# Side-chain changes in a minibinder against RecX

The target is the regulatory protein RecX from Acidobacteriota.

Target sequence: MWRKRSGTPDETKRVVKDAERSRSRTMNRAVRLLAAKPRSVRELRERLLEKLWTDETIVDAVIEKLKGYKYLDDEQFARDVAVSKLRQKPQGKRRLQQSMSQKKLDKDVVDRAIAEAFETMPENELIDQAIAKRLRLKGRPETREDTKKFYDHLLRQGFGFDLIREKISTVVKARFDEESGGDD

Starting binder sequence: DEGLSDDERLSKRAHRPALWRLRRRLLARFVRANGLGGGDDSDSDDNPEATNRFIESYLPAASRAIGALA

In silico complex, binder last:
Amino acid sequence: MWRKRSGTPDETKRVVKDAERSRSRTMNRAVRLLAAKPRSVRELRERLLEKLWTDETIVDAVIEKLKGYKYLDDEQFARDVAVSKLRQKPQGKRRLQQSMSQKKLDKDVVDRAIAEAFETMPENELIDQAIAKRLRLKGRPETREDTKKFYDHLLRQGFGFDLIREKISTVVKARFDEESGGDD
Amino acid sequence: DEGLSDDERLSKRAHRPALWRLRRRLLARFVRANGLGGGDDSDSDDNPEATNRFIESYLPAASRAIGALA
Repeated sequence: MWRKRSGTPDETKRVVKDAERSRSRTMNRAVRLLAAKPRSVRELRERLLEKLWTDETIVDAVIEKLKGYKYLDDEQFARDVAVSKLRQKPQGKRRLQQSMSQKKLDKDVVDRAIAEAFETMPENELIDQAIAKRLRLKGRPETREDTKKFYDHLLRQGFGFDLIREKISTVVKARFDEESGGDD
Repeated sequence: DEGLSDDERLSKRAHRPALWRLRRRLLARFVRANGLGGGDDSDSDDNPEATNRFIESYLPAASRAIGALA
């Protein structure tokens, strides 16, 4: 008789002998996981359900209690992640969306968090930071080829096409003004 | 937030992230104070009395204290 292979947690082995004790252990584990780092509701739920001594009913009750006391909040978690990523590296909306896609968050939560982050940290201010950094590392663009490389870099950082074009024209104009301004 | 100035709206928006960070620090303090650190995922019950105190006392008291600051 051929036995079936198990490749995933076997839900038939899930046993809750004492619901009150399981709830206590589940809350303890949830608190430890949240103290270690911020987590989305979905990530925490998945981590808690890895244990066979608890179940979905108990886990969902623990999660609802933590949400009610604001120790779980996907909106605030997503907002903090978005702001943190913009502070680490100035970037445009497209790149930020891509980098947040891995956080086990609903798309609408991510989109709202990104929109709120840009309200606080406007894209036109962030691109100035990115330009200043590139100018420090690479210097002012001196050729048409250098200008294209500068443009392509800002595009890869996710900044809007029209914003990049406006800002790069200012960088080029400042160089010409510097070269011509010595004749008075 | 009708009738709020731009400064009051900005202060209110900044207040929510500060409360969120405070809640995270309170969790870390609770875990440390009750010997729950280390990230051990063992099946043993680590401290049921501490967990019950967390559920019944700490969570409501911390939430009320944070809410009063908001």

All structures and binding effects here are predictions from computer models of the interface, not measurements.

## Helix contacts around the target's Tyr69 and Tyr71, and the adjoining loop

Round 1 tries L59R in the binder's second helix. Versus the starting design, which is the first template, it is predicted to bind about equally well. Leu59 rests against the target's Tyr69 and Tyr71, whereas arginine keeps only Tyr69. New contacts elsewhere, including binder Phe54 against target Tyr71, may compensate. The template stays.

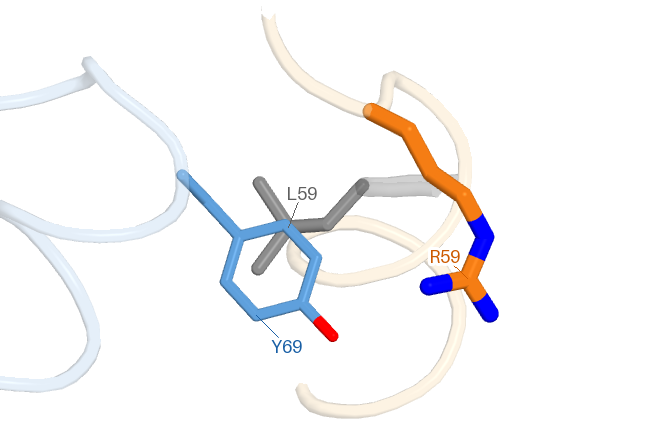
L59R beside target Tyr69, with the old side chain in gray overlaid on the new pose, the new one in orange and the target in blue. Each close-up shows one of several predicted models, with close polar atoms joined by dashes; some don't hold up in repeat predictions, and the text doesn't count them.

Round 2 combines P17R and L59A, and predicted binding goes up. In the first helix, Pro17 only grazes the target, while Arg17 forms a salt bridge with target Asp80, despite lying near target Arg87. Ala59 still meets both target tyrosines and adds a backbone hydrogen bond to Tyr71. The new charge pair is a plausible cause, but neither change is tested alone. Both enter the template.

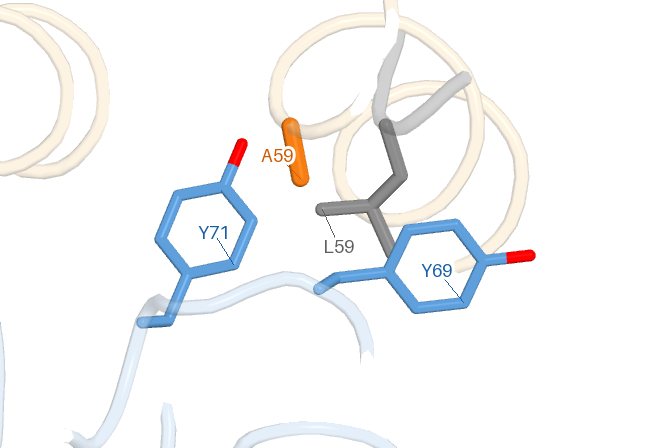
L59A, overlaid on the new pose, with target Tyr69 and Tyr71.

The predicted effect of L36V in round 3 is that binding gets neither stronger nor weaker. Leu36, in the binder's loop, leans on target Arg32, and the shorter valine just brushes that residue and target Asn28. This packing seems to count for little, and the template keeps leucine.

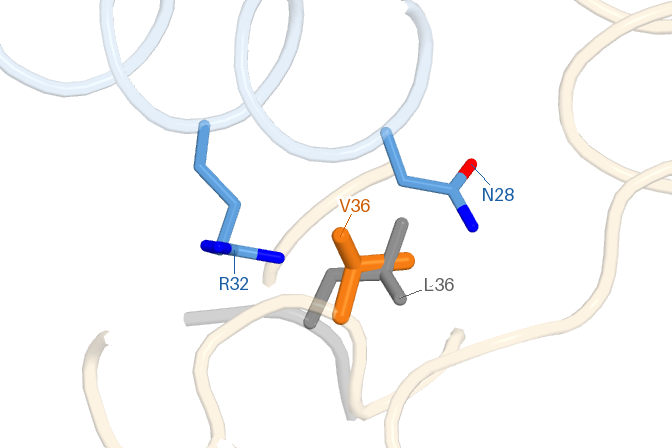
L36V near target Asn28 and Arg32.

Carrying E56W and A59W in round 4, the binder is expected to attach less firmly. Glu56 in the second helix pairs with target Lys65, a salt bridge that tryptophan cannot make. Trp59 reaches the target's Leu66 and both tyrosines but loses the backbone hydrogen bond to Tyr71. Lost charge or added bulk could be responsible, and neither change is kept.

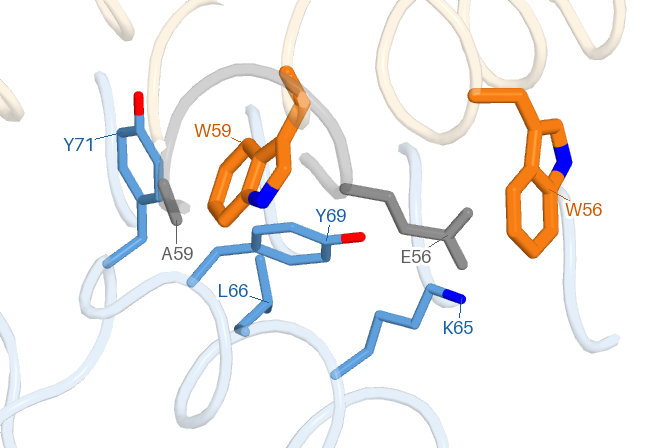
E56W and A59W, overlaid on the new pose, with target Lys65, Leu66, Tyr69 and Tyr71.

Round 5 pairs V31L with A59L, and the modelled binder holds about as well as the template. Binder position 31, in the first helix, stays against the target's own Val31 while trading target Ala35 for Arg32. Leu59 covers both target tyrosines without alanine's backbone hydrogen bond. This looks like an even exchange of packing, and the template is unchanged.

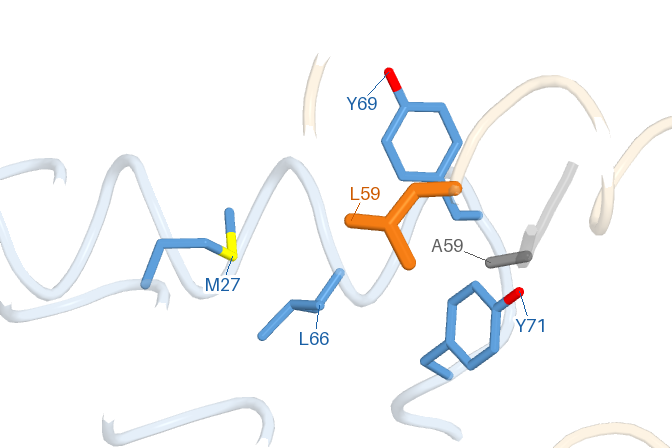
A59L, overlaid on the new pose, among target Met27, Leu66, Tyr69 and Tyr71.

With F30K and E56R in round 6, computed binding drops sharply. Binder Phe30 lies against target Val31 and binder Glu56 pairs with target Lys65, but neither replacement finds a lasting partner. Removing a hydrophobic contact and reversing a charge opposite a lysine could both hurt, and their shares cannot be separated. Both are discarded.

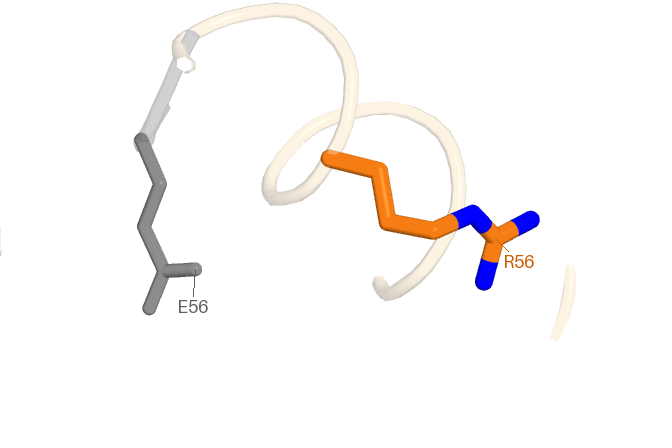
E56R, overlaid on the new pose, with no target residue close enough to draw.

Round 7 tests F54Y in the second helix, and the predicted effect is that binding gets weaker. The ring still sits against target Tyr71 and now hydrogen bonds to it too. Elsewhere, some packing shifts and binder Arg23 loses its bond to the backbone of target Lys70. The contacts do not clearly explain the drop, though partly burying a hydroxyl can cost more than its hydrogen bond repays. Phe54 stays.

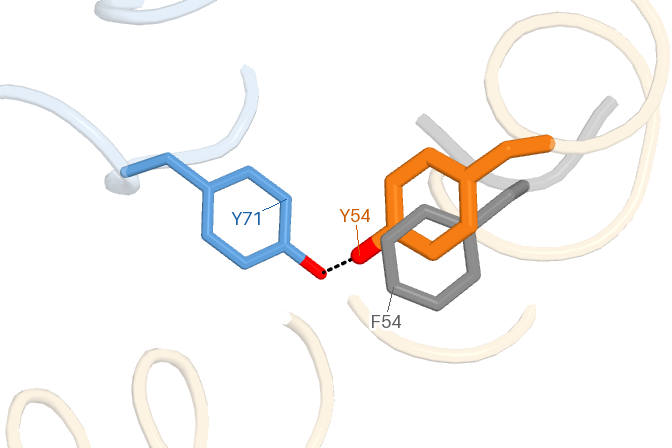
F54Y next to target Tyr71.

## The first helix near the target's Pro38 and Asp80, and the acidic loop

Given W20R and N47T in round 8, the binder is predicted to attach far less firmly. Trp20 spreads across the target's Leu72, Asp73, Gln76 and Phe77 and hydrogen bonds to its Asp80, while loop residue Asn47 hardly reaches target Asn28. The variant has no reliably modelled placement, so its contacts cannot be read. A charge may be unwelcome on this partly hydrophobic patch, but N47T could also contribute. Neither is adopted.

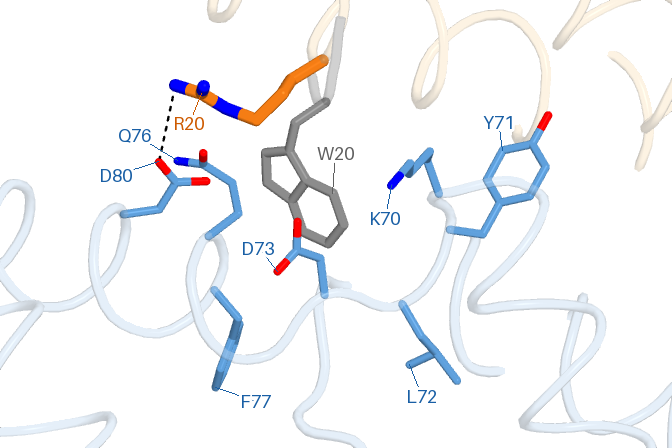
W20R with the target stretch from Lys70 to Asp73, plus Gln76, Phe77 and Asp80.

Round 9 makes the change R24F, which is predicted to bind far better than the template. Arg24 hydrogen bonds to the backbone of target Leu34 and lies along target Lys37 and Pro38. Phenylalanine instead nestles against the target's Leu34, Pro38 and Tyr71. That largely nonpolar surface probably suits an aromatic ring better than a charged group that must shed water. Phe24 joins Arg17 and Ala59 in the template.

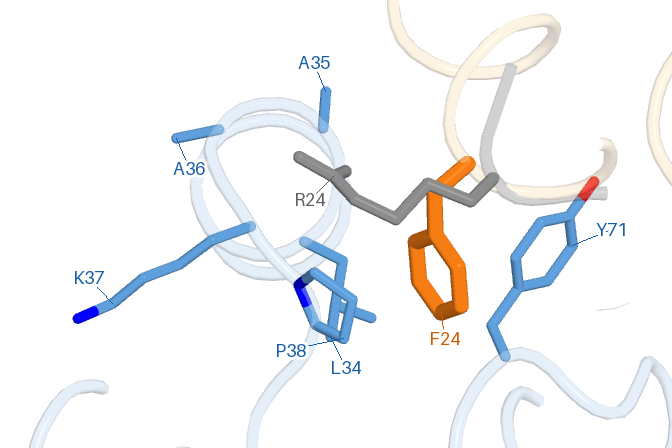
R24F against target residues Leu34 through Pro38 and Tyr71.

With D45N in round 10, predicted binding goes down. In this template, loop residue Asp45 forms a salt bridge with target Arg32, touches target Arg29 and Trp53, and makes a backbone hydrogen bond to target Asn28. Asparagine merely rests on Asn28. Since the two side chains are similar in size, the lost charge is the likeliest cause. Asp45 is retained.

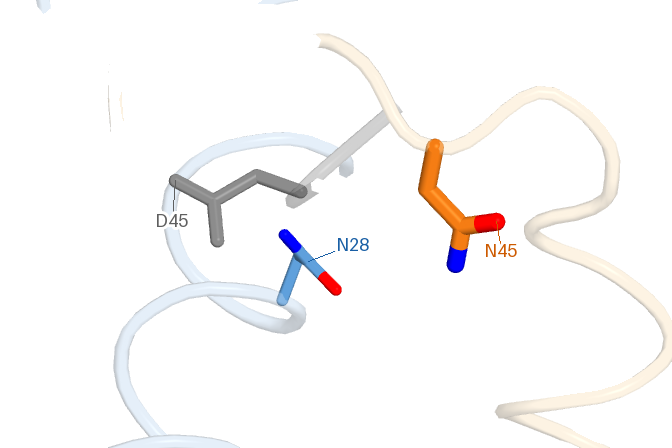
D45N, overlaid on the new pose, beside target Asn28.

In round 11, the expected effect of W20T is no real gain or loss in binding. Trp20 now contacts the target's Pro38, Asp73, Gln76, Phe77 and Asp80, and threonine keeps only Gln76. Binder Arg21 also loses its salt bridge to target Asp80. The contacts do not explain this tolerance, but the large ring appears dispensable in this template, which nonetheless stays as it is.

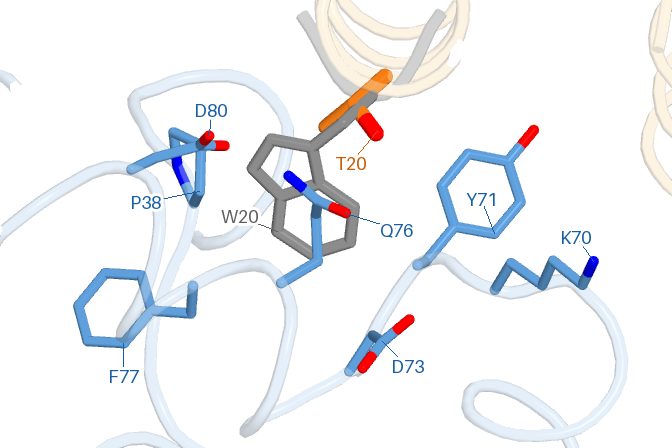
W20T amid target residues including Pro38, Asp73, Gln76, Phe77 and Asp80.

Carrying W20Y and R21S in round 12, the binder is expected to attach about as firmly as before. Tyr20 preserves most of tryptophan's packing. Ser21 gives up arginine's salt bridge to target Asp80 and hydrogen bond to target Ser84, which suggests that these links are not essential either. Neither change is carried forward.

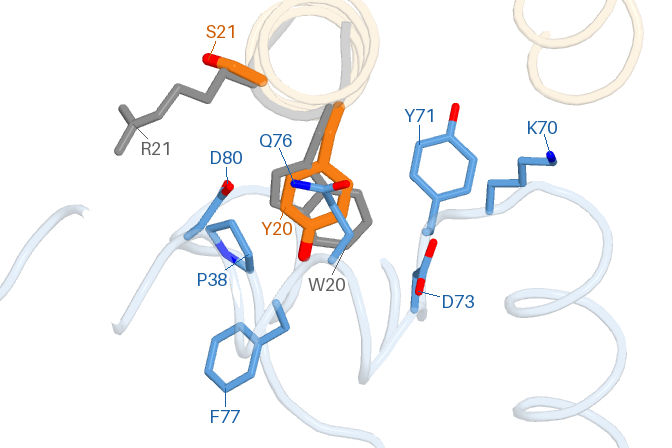
W20Y and R21S with target residues including Pro38, Gln76, Phe77 and Asp80.

## The target's basic helix and the flanking salt bridges

Round 13 brings N52A and A59L, and versus the template the pair is predicted to bind better. Asn52 has no stable partner, whereas Ala52 sits against target Ser24 and makes a backbone hydrogen bond to target Asn28. Leu59 touches both target Tyr69 and Tyr71, where alanine in this template reaches only Tyr69.

The loop contacts also shift, with binder Asp43 pairing with target Arg25 as binder Asp45 releases target Arg32. A small residue at 52 may let the second helix settle closer while leucine fills out the tyrosine patch, but the credit belongs to the pair. Both enter the template.

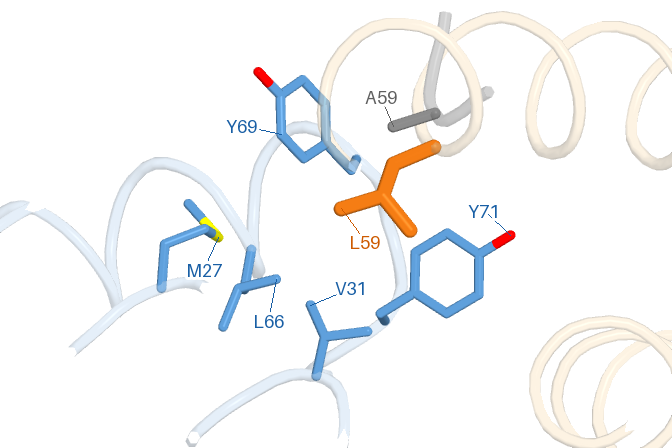
A59L surrounded by target Met27, Val31, Leu66, Tyr69 and Tyr71.

With R9Q and D41L in round 14, computed binding stays put. Neither binder position, 9 in the first helix or 41 in the loop, holds a persistent target contact before or after, which probably explains the indifference. The template is left alone.

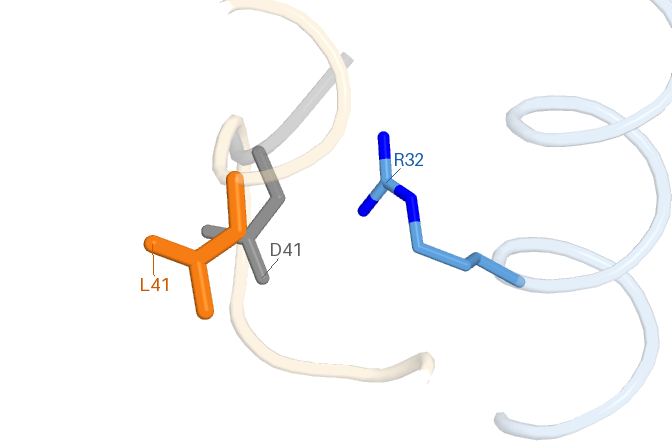
D41L in the vicinity of target Arg32.

Round 15 tries S42D, and binding is expected to be neither stronger nor weaker. Loop residue Ser42 skims the target's Arg25, Arg29, Arg32 and Trp53, while aspartate forms a salt bridge with Arg32 and leans on Trp53. A charge pair on a flexible loop may only just repay the cost of ordering it. Ser42 remains.

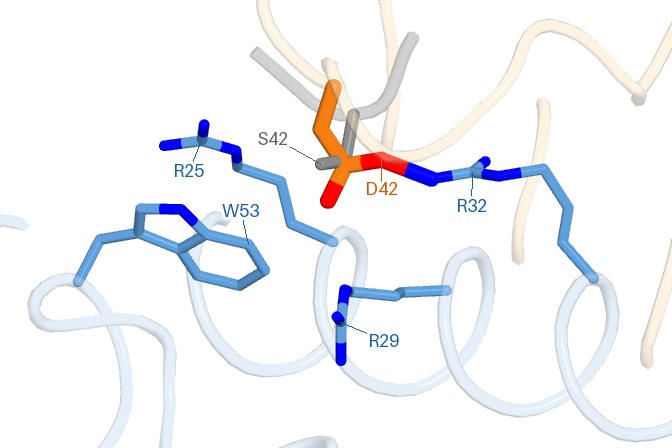
S42D facing target Arg25, Arg29, Arg32 and Trp53.

Bearing R29E and S42D in round 16, the binder is predicted to attach with about equal firmness. Binder position 29, in the first helix, stays off the target with either charge. This time Asp42 finds no regular partner, suggesting that its salt bridge in the previous round is easily lost. Neither change is taken up.

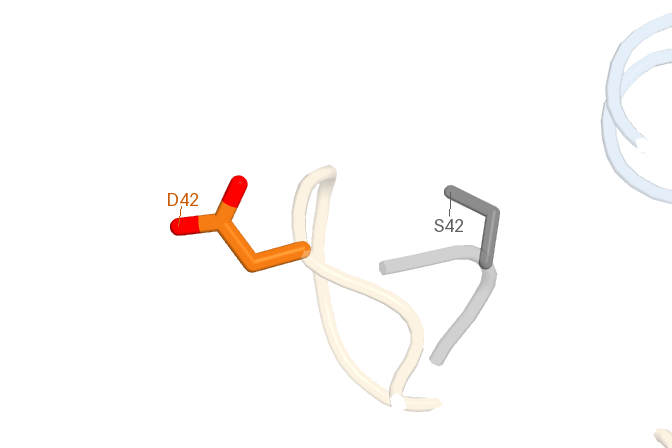
S42D, overlaid on the new pose, with no target residue within drawing range.

Round 17 puts P48H at the start of the second helix, and it is predicted to bind about as well as the template. Both residues lie against the target's Arg21 and Arg25 and make a backbone hydrogen bond to its Asn28. Main-chain placement may matter more here than the side chain. Pro48 stays.

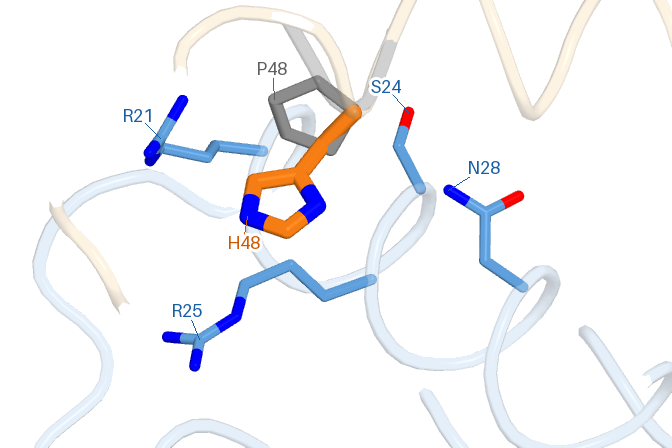
P48H alongside target Arg21, Ser24, Arg25 and Asn28.

With R17M and E56N in round 18, predicted binding falls. Met17 lies against the target's Arg79, Asp80 and Val83 but lacks arginine's salt bridge to Asp80 and hydrogen bond to target Ser84. Asn56 loses all of glutamate's contacts with the target: salt bridges to Arg23 and Lys65, a hydrogen bond to Tyr69 and packing against Met27. Either loss could account for the result, and the template keeps both charges.

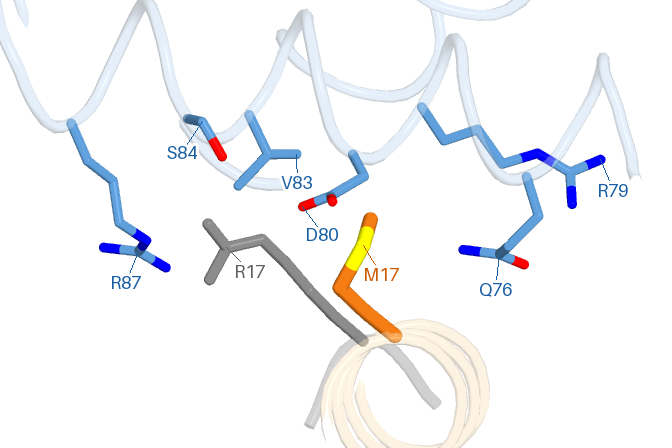
R17M with target Gln76, Arg79, Asp80, Val83, Ser84 and Arg87.

## The whole interface

The best design is the template from round 13, predicted to bind far better than the start. Its net changes are P17R, R24F and N52A, since position 59 returns to leucine.

Final binder sequence: DEGLSDDERLSKRAHRRALWRLRFRLLARFVRANGLGGGDDSDSDDNPEATARFIESYLPAASRAIGALA

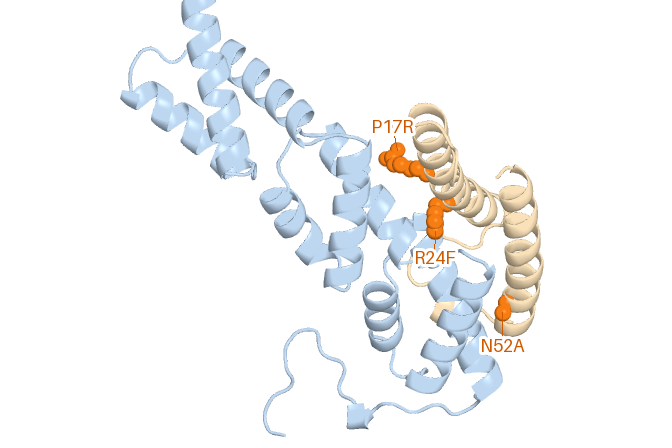
The final complex, with the target in pale blue, the binder in pale orange and the side chains that differ from the start as orange spheres.

The predictions favor a hydrophobic center with complementary charges around it. The clearest preference is for phenylalanine over arginine at binder position 24, against the target's Leu34, Pro38 and Tyr71. Binder Leu27 and Leu59 extend that packing, although position 59 tolerates some variety.

Around this center, the favored binder has arginine at 17 facing target Asp80, glutamate at 56 between target Arg23 and Lys65, and a small alanine at 52 against target Ser24. These preferences all come from paired changes, so they are less certain. Binder position 20 accepts threonine or tyrosine with Phe24 present, and the changes tried at 9, 29, 36, 41, 42 and 48 make little predicted difference.

The predictions argue against replacing binder Glu56, since every variant lacking it does worse. They also disfavor adding a hydroxyl to binder Phe54, or neutralizing binder Asp45 while it pairs with target Arg32. Finally, they suggest caution about swapping the binder's aromatic residues at 20 or 30 for positive charges, as each of the largest predicted losses includes such a change.